# Nanobody variants against a Corynebacterium thioredoxin

The target was the thiol reductase thioredoxin from Corynebacterium.

Target sequence: MSTIDVTKENFDELIQKDGIVFVDAWAEWCGPCKAFAPTFAKASEEHPDVTFAKLDTEAEEELAGKLGVTGIPNIIVFRDGIPLYQQAGNMPPADFESLIGQVKALDMEEVRKQYEKMLAEQGKQGE

Starting nanobody, numbered sequentially along the chain: QVQLQESGGGLVQAGGSLRLSCTTSGRIVIIISMSWFRQAPGEEREFVGAIIWFLGRTNYADSVKGRFTISRDNAKNTFYLQMNSLKTEDTAVYYCAAANIPGSVSDPDLYDYWGQGTQVTVSS

Predicted starting complex, target first:
């Protein structure tokens, strides 16, 4: 098992580096979170090129709030600092492997270009 | 297969309100933004508004600003359009759409996933 713990102190460094980061937002009281944990841990061993991080939502309430975690388990995915996915609920192992594969298959040169264009358009429109 | 399903449409008098919902089901796919479009008979689909899912930022067409509000509920994986102060020109079939890549949210060609639509009829 090669998962790491996310805190407000290491979050920015974890997601800003080049690479793929999966975050599993969880809490000790959450049965479905515990049911998903083995799937997440196994993926961390099978995909050493991907960072798998666990966010304890009770220990990191402020960070969980900033990430928009309103239900757990909550799976959040970044690649090269770009947020790509966020969804509440656990998922079957095959669906989780499919998601990992989809993230790996992205053409990140095109994704980054379009993401920057999207952010520039949001800034020009104001708030 | 990802499926989007709208609900909450119906008949309402001018000045009234409706809340549309869009839920996702099926296989897990990357979704970066979601939007509402509408189409009146004989017209092209018109952008209504969108949310960039992770950022929570919203965009609206000028014709609906101040009257319509988009929100999401991550716990239910549900995307909402709250429509207030409805006018007869808001009568249309409303579609939710999802994009799995970033891009111009008002461009219908960005979106690979579309719901079947829900009718909103505003009577005078």
């Amino acid at each position: 098992m090669s998962t790491i713990d996310v805190t407000k102190e290491n979050f920015d460094e974890l997601i800003q580096k080049d690479g793929i980061v999966f975050v599993d937002a969880w809490a000790e009281w959450c049965g479905p979170c515990k049911a998903f944990a083995p799937t997440f841990a196994k993926a961390s061993e099978e995909h050493p090129d991907v960072t798998f991080a666990k966010l304890d939502t009770e220990a990191e309430e402020e960070l969980a709030g900033k990430l928009g975690v309103t239900g757990i388990p909550n799976i959040i995915v970044f690649r090269d600092g770009i947020p790509l996915y966020q969804q509440a609920g656990n998922m079957p192992p095959a669906d989780f492997e499919s998601l990992i594969g989809q993230v790996k298959a992205l053409d990140m040169e095109e994704v980054r270009k379009q993401y920057e264009k999207m952010l520039a358009e949001q800034g020009k429109q104001g708030e | 297969q990802v499926q989007l399903q709208e609900s909450g449409g119906g008949l309402v008098q001018a000045g009234g309100s409706l809340r549309l919902s869009c839920t996702t089901s099926g296989r897990i796919v990357i979704i970066i933004s979601m939007s509402w479009f509408r189409q009146a008979p004989g017209e092209e689909r018109e952008f209504v508004g969108a949310i960039i899912w992770f950022l929570g930022r919203t965009n609206y067409a000028d014709s609906v600003k101040g009257r319509f509000t988009i929100s999401r509920d991550n716990a239910k994986n549900t995307f909402y359009l709250q429509m207030n102060s409805l006018k007869t020109e808001d009568t249309a079939v409303y579609y939710c759409a999802a994009a799995n890549i970033p891009g111009s949210v008002s461009d219908p060609d960005l979106y690979d996933y579309w719901g079947q639509g829900t009718q909103v009829t505003v009577s005078s």

All structures and binding effects described here were computed, and none was observed in an experiment.

## Variant 1: I30V/I31M/P102Q

I30V/I31M/P102Q came out behind the starting design in the prediction. In the binder's CDR1, Ile30 had rested against target Gln102, Val103 and Leu106, while Ile31 only grazed target Leu84. Pro102 in CDR3 had lain along a target helix, against Val111, Gln114, Tyr115 and Met118. The variant could not be placed reliably on the target, so its new contacts were unknown. Poorer nonpolar packing was a plausible cause, but no single substitution could be blamed.

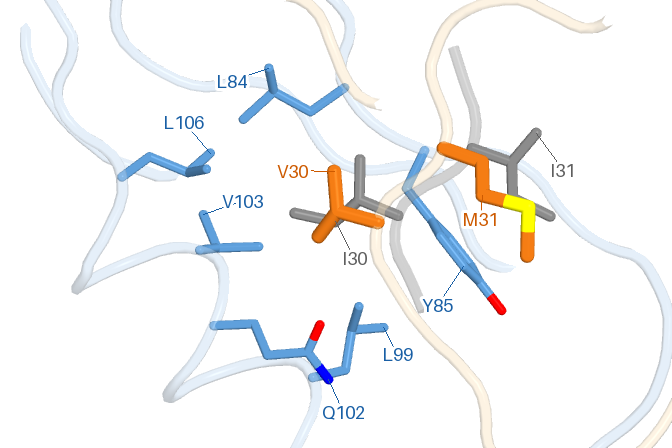
I30V and I31M near target Leu84, Gln102, Val103 and Leu106, with old side chains in gray, new ones in orange and target residues in blue. In every panel, a dashed line is a polar contact in that particular model; the text counts only contacts that most of the models share.

## Variant 2: P102Y

P102Y left computed binding about level with the start, which remained the running best. Like the proline, the binder's Tyr102 met target Gln114, Tyr115 and Met118. It gave up target Val111, reached Ile82 and donated a hydrogen bond to the backbone of Pro83. The site apparently had room for a larger ring, with gains and losses that may have cancelled.

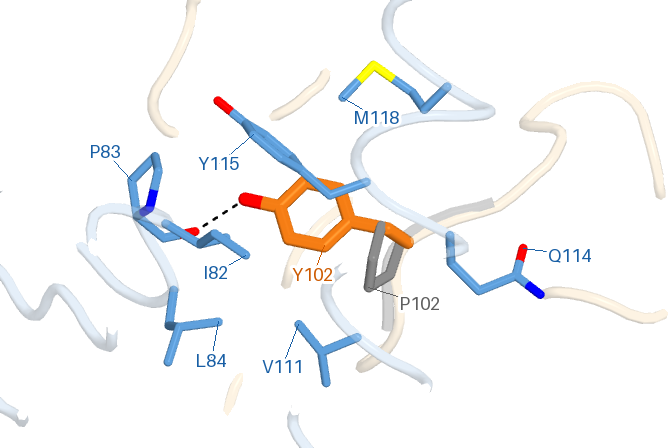
P102Y among target Ile82, Pro83, Val111, Gln114, Tyr115 and Met118.

## Variant 3: F54L

F54L, in CDR2, was predicted to weaken binding. The binder's Phe54 had packed against Pro83 on a target strand, and the leucine variant gave no dependable model of the complex. Since leucine is also hydrophobic, the result suggested that the size or flat shape of the ring mattered.

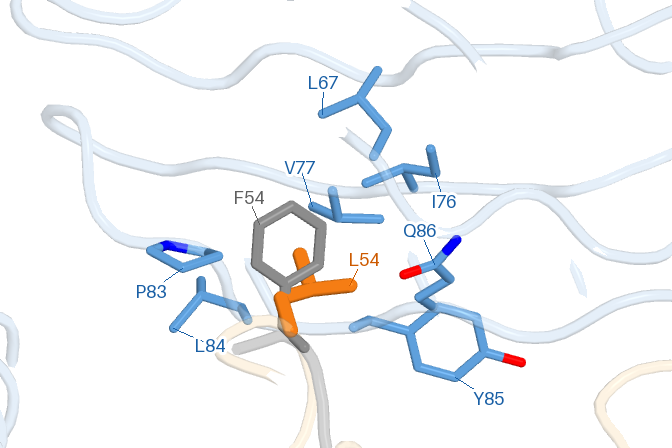
F54L beside target Leu67, Ile76, Pro83 and Gln86.

## Variant 4: F54G/R57I/N59Q

Computed binding went down with F54G/R57I/N59Q, all in CDR2. Glycine removed the ring that had covered target Pro83. The other substitutions altered binder Arg57, in marginal contact with target Gln122, and binder Asn59, hydrogen-bonded to target Gln125. The new arrangement was uncertain. Losing the ring was a likely contributor, given F54L, although its share was not isolated.

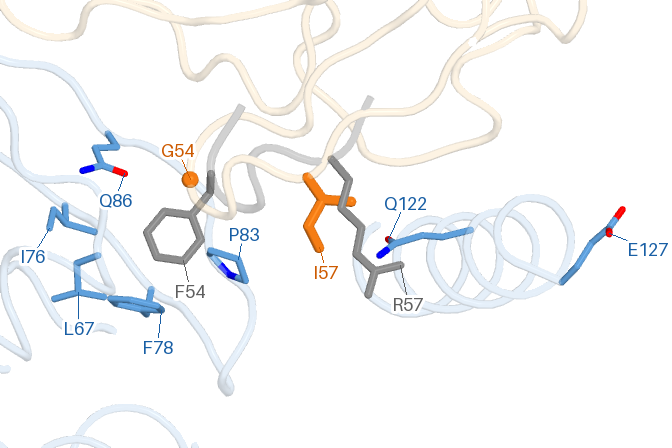
F54G and R57I with target Ile76, Phe78, Pro83, Gln86 and Gln122.

## Variant 5: I28L

The I28L variant was predicted to bind more weakly than the start. Ile28 in CDR1 had sat against target Tyr85, Met91 and Asp95, with a backbone hydrogen bond to target Gln102. Leucine has the same volume but branches farther from the backbone, which may have disturbed the fit or the loop's shape. No trustworthy structure emerged to confirm this.

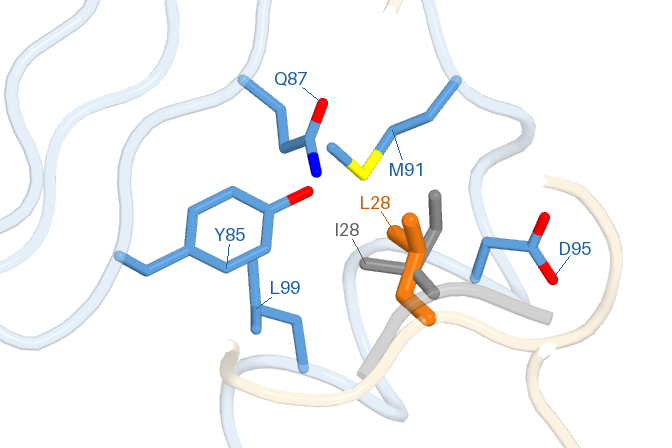
I28L near target Tyr85, Met91 and Asp95.

## Variant 6: R27H/R57K/G103H

For R27H/R57K/G103H, one substitution in each CDR, the predicted effect was negative. Binder Arg27 had formed a hydrogen bond with target Ser98. Binder Arg57 had brushed target Gln122, and binder Gly103 had been just within reach of target Gln114 and Met118. Replacing glycine with a ring might have crowded the target helix or strained CDR3, but the binding geometry was unresolved and the cause stayed open.

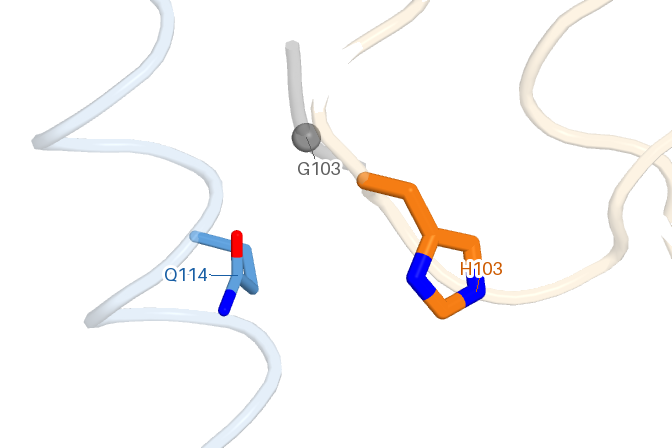
G103H next to target Gln114.

## Variant 7: I30M/N59I/G103N

I30M/N59I/G103N also fell behind the start in the prediction, without a reliable placement. At binder position 30, a flexible methionine replaced the isoleucine that had met target Gln102, Val103 and Leu106. Binder Ile59 lacked the amide that had bonded to target Gln125, and binder Asn103 added a side chain near target Gln114 and Met118. Any of these could have contributed.

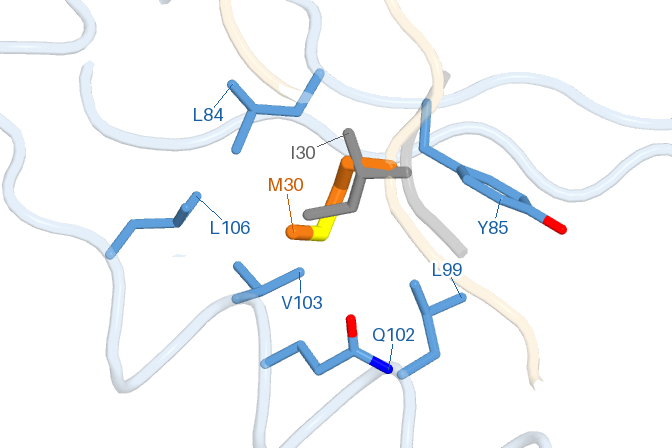
I30M facing target Tyr85, Leu99, Gln102, Val103 and Leu106.

## Variant 8: F54Y

With F54Y, computed binding went down, and the start was still the running best. The substitution kept the ring that had contacted target Pro83 and added only a hydroxyl, yet the complex could no longer be modelled with confidence. The nearby target residues Ile76 and Phe78 are nonpolar, so the hydroxyl may have lacked either room or a hydrogen-bonding partner.

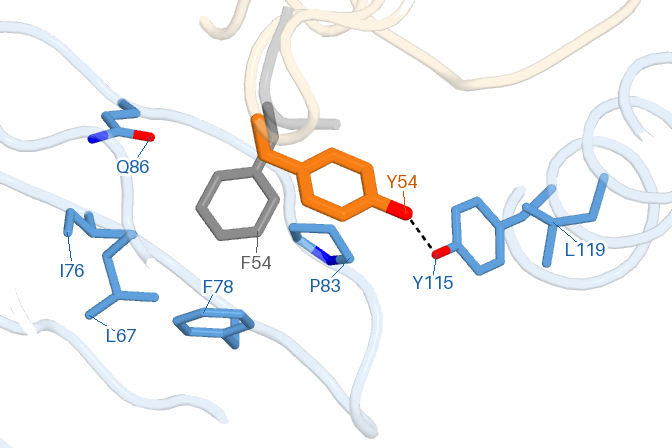
F54Y with target Ile76, Phe78, Pro83, Tyr115 and Leu119.

## Variant 9: I30L/W53M/S106R

I30L/W53M/S106R was predicted to strengthen binding, and all three substitutions were carried forward as the new running best. In CDR1, Leu30 retained the isoleucine's contacts with target Gln102 and Leu106, traded target Val103 for Tyr85 and Leu99, and added a backbone hydrogen bond to target Gln102. In CDR2, Trp53 had bonded to the backbone of target Gln86, whereas Met53 made no lasting contact. Neither serine nor arginine at CDR3 position 106 engaged the target consistently.

Some packing was lost elsewhere, between binder Ile28, Ile52 and Pro102 and target Tyr85, Gln122 and Gln114, respectively. The contacts pointed to leucine fitting the hydrophobic patch between a target strand and helix, but it was never tested alone, so the credit belonged to the set.

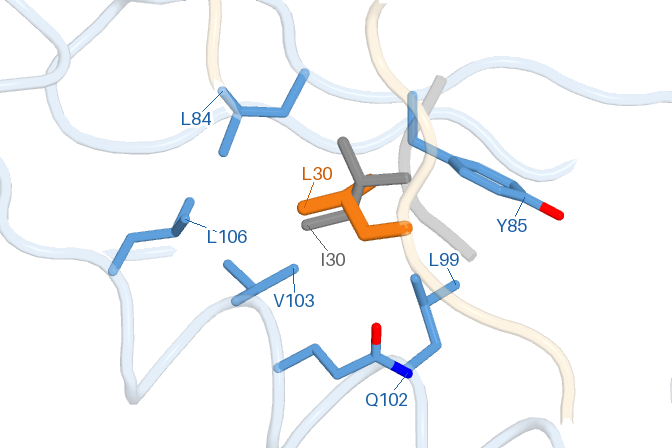
I30L among target Tyr85, Leu99, Gln102, Val103 and Leu106.

## Variant 10: R27H

R27H came out ahead of the running best in the prediction and was kept. By this point Arg27 in CDR1 only skimmed target Ala94, and His27 made similarly faint contact with target Ser98, which explained little. The larger differences lay elsewhere. Binder Leu55 gained packing with target Leu67 and a backbone hydrogen bond to target Gln86, and framework Asn74 settled against target Gln87, while binder Arg57 stopped packing against target Gln122.

The effect may therefore have been indirect, through a shift in how the nanobody sat. The same substitution had appeared in variant 6, where its companions or the different background could have masked it.

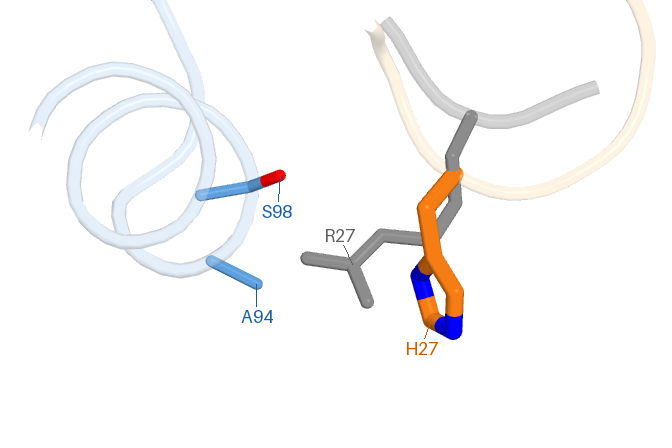
R27H near target Ala94 and Ser98.

## Variant 11: L55H

The predicted effect of L55H was neutral, and it was not adopted. His55 in CDR2 preserved the leucine's packing with target Leu67 and its backbone hydrogen bond to target Gln86, and added a bond to the backbone of Leu67. That bond may only have repaid the cost of taking a polar ring out of water.

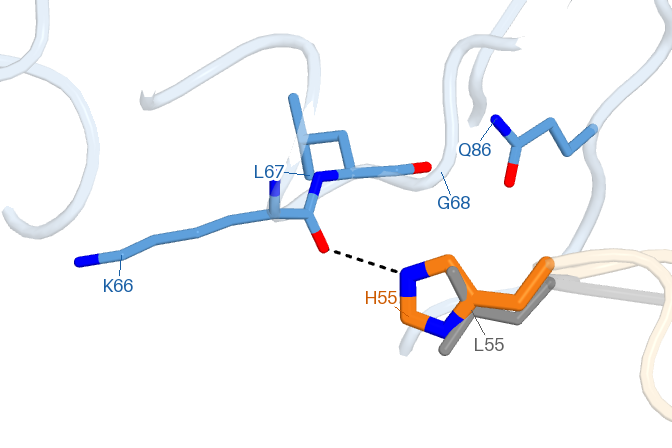
L55H beside target Lys66, Leu67, Gly68 and Gln86.

## Variant 12: I101K

I101K was predicted to weaken binding greatly and was dropped. Ile101 in CDR3 had leaned on target Val111, and with lysine no credible bound arrangement was found. The likely problem was a charge placed against a nonpolar part of the helix, which nearby target Glu110 apparently did not offset.

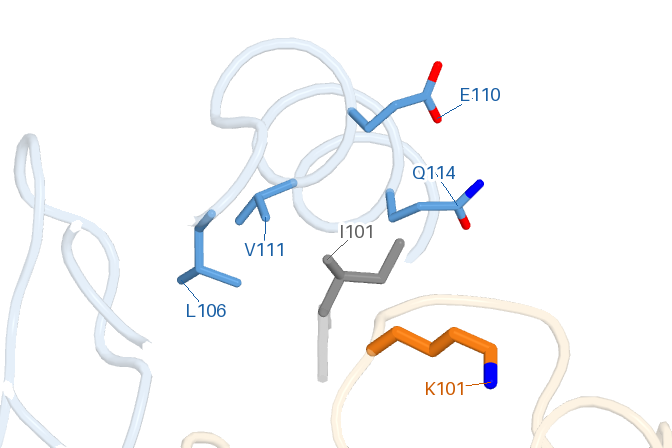
I101K with target Leu106, Glu110, Val111 and Gln114.

## Variant 13: S104D

Computed binding went down with S104D, so the serine stayed. Ser104 in CDR3 had hydrogen-bonded to target Glu121, and aspartate put a negative charge close to that same carboxylate. Exchanging a hydrogen-bond donor for a repelling group was the probable explanation.

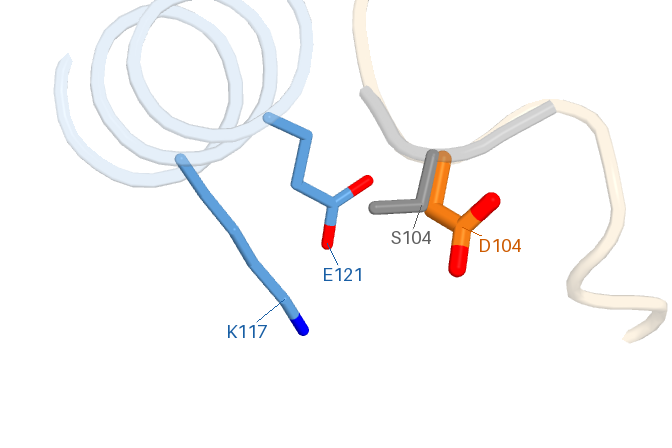
S104D near target Lys117 and Glu121.

## Variant 14: I32A

The I32A variant was predicted to bind far more tightly and became the running best. Ile32 in CDR1 had pressed against target Leu84, which alanine scarcely reached. Meanwhile CDR3 gained packing, through Ile101 with target Gln114 and Pro102 with target Met118. The bulky isoleucine may have acted as a spacer, keeping CDR3 from settling fully onto the target helix.

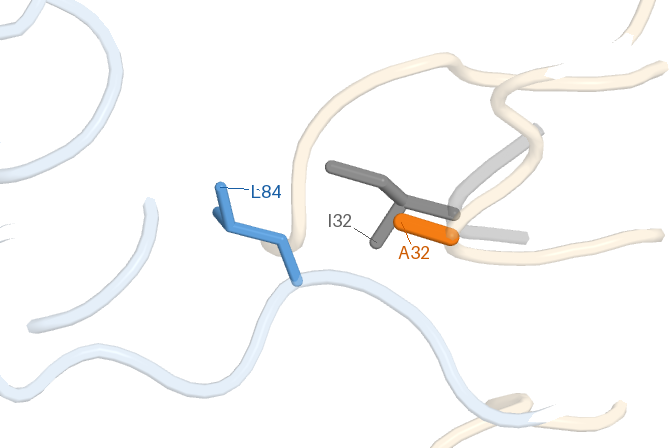
I32A beside target Leu84.

## Variant 15: F54T/L55Y/G103T

F54T/L55Y/G103T came out far behind the running best in the prediction. Binder Phe54 had by now been nestled among target Ile76, Phe78, Pro83 and Gln86, whereas threonine lay against target Pro83, Leu84 and Tyr85. Binder Tyr55 kept the leucine's contacts with target Leu67 and Gln86. Binder Thr103 packed against and hydrogen-bonded to target Gln114, which glycine had hardly reached.

Elsewhere, framework Arg72 lost its bond to the backbone of target Gln86, and binder Pro102 lost its packing with target Val111. Removing the phenyl ring from its hydrophobic site was the leading suspect, in line with the other substitutions at position 54, but the effects could not be separated.

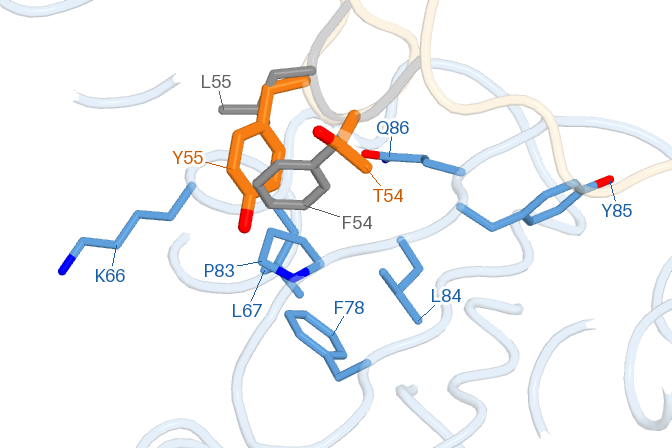
F54T and L55Y with target Leu67, Phe78, Pro83, Leu84, Tyr85 and Gln86.

## Variant 16: A32T/I101S/R106S

A32T/I101S/R106S had a negative predicted effect and was set aside. Binder Thr32 restored packing with target Leu84. Binder Ser101 kept target Val111 but lost the isoleucine's reach to target Glu110 and Gln114, and binder Pro102 no longer packed against target Met118. Binder position 106 still had no stable partner. Renewed bulk at 32 and a small polar residue at 101 could each have loosened CDR3's fit.

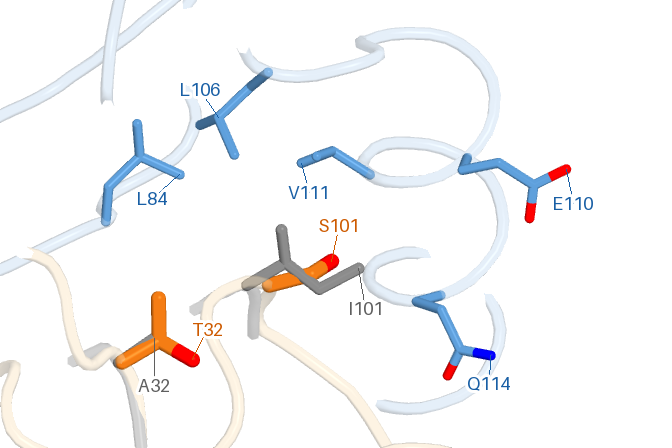
I101S and A32T near target Leu84, Glu110, Val111 and Gln114.

## Variant 17: V29P/N59Y/L110D

V29P/N59Y/L110D was predicted to bind more weakly, leaving the running best unchanged. Val29 in CDR1 had packed against target Leu99, while proline only brushed target Tyr85 and Gln102. In CDR2, Tyr59 replaced a faint contact with target Gln125 by packing and a hydrogen bond with target Gln122. In CDR3, Asp110 exchanged the leucine's contact with target Gln114 for packing and a salt bridge with target Lys117.

Binder Ile28, Leu30 and Val105 also gained contacts with target Asp95, Leu84 and Glu121, respectively. As in variant 15, however, binder Arg72 lost its bond to the backbone of target Gln86, and binder Pro102 lost target Val111. The new polar interactions, which compete with water, may have been worth less than the contacts given up.

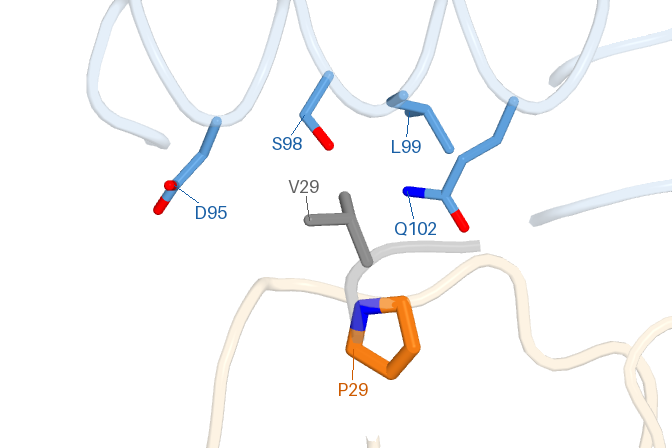
V29P with target Asp95, Ser98, Leu99 and Gln102.

## The final design: R27H/I30L/I32A/W53M/S106R

The best design overall was variant 14, which carried R27H/I30L/I32A/W53M/S106R. It came out far ahead of the start in the prediction, and its interface was modelled with confidence.

Final sequence: QVQLQESGGGLVQAGGSLRLSCTTSGHIVLIASMSWFRQAPGEEREFVGAIIMFLGRTNYADSVKGRFTISRDNAKNTFYLQMNSLKTEDTAVYYCAAANIPGSVRDPDLYDYWGQGTQVTVSS

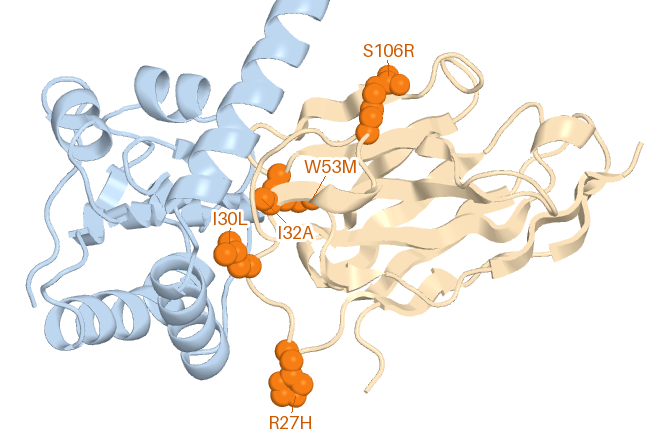
The whole final complex, with the target in pale blue, the binder in pale orange and the side chains that differ from the start as orange spheres.

## What the predictions favor for this target

The predictions favored closely fitted hydrophobic side chains from all three binder loops. In CDR1, Leu30 lay against target Tyr85, Leu99, Gln102, Val103 and Leu106, with binder Val29 also covering Leu99. In CDR2, Phe54 occupied the site formed by target Ile76, Phe78, Pro83 and Gln86, and binder Leu55 met target Leu67. In CDR3, Ile101 and Pro102 covered the target helix around Val111, Tyr115 and Met118, with binder Leu110 against target Gln114. A small alanine at binder position 32 and histidine at 27 were preferred, apparently for indirect reasons.

Polar contacts complemented this packing. Binder Ser104 supplied a neutral donor for target Glu121, framework Arg72 bonded to target Gln86 and Gln87, and framework Asn74 rested on target Gln87 and Ala88. Histidine at binder position 55 and tyrosine at 102 were tolerated, but their added hydrogen bonds brought no predicted gain.

On the binder, the predictions argued against replacing Phe54, even with leucine or tyrosine, and against lysine at 101, an acid at 104 or bulk at 32. Leucine at 28 was unfavorable in the starting background. Every variant that replaced binder Asn59 or Gly103 also came out behind, but always alongside other substitutions, so the case for keeping those residues was less certain.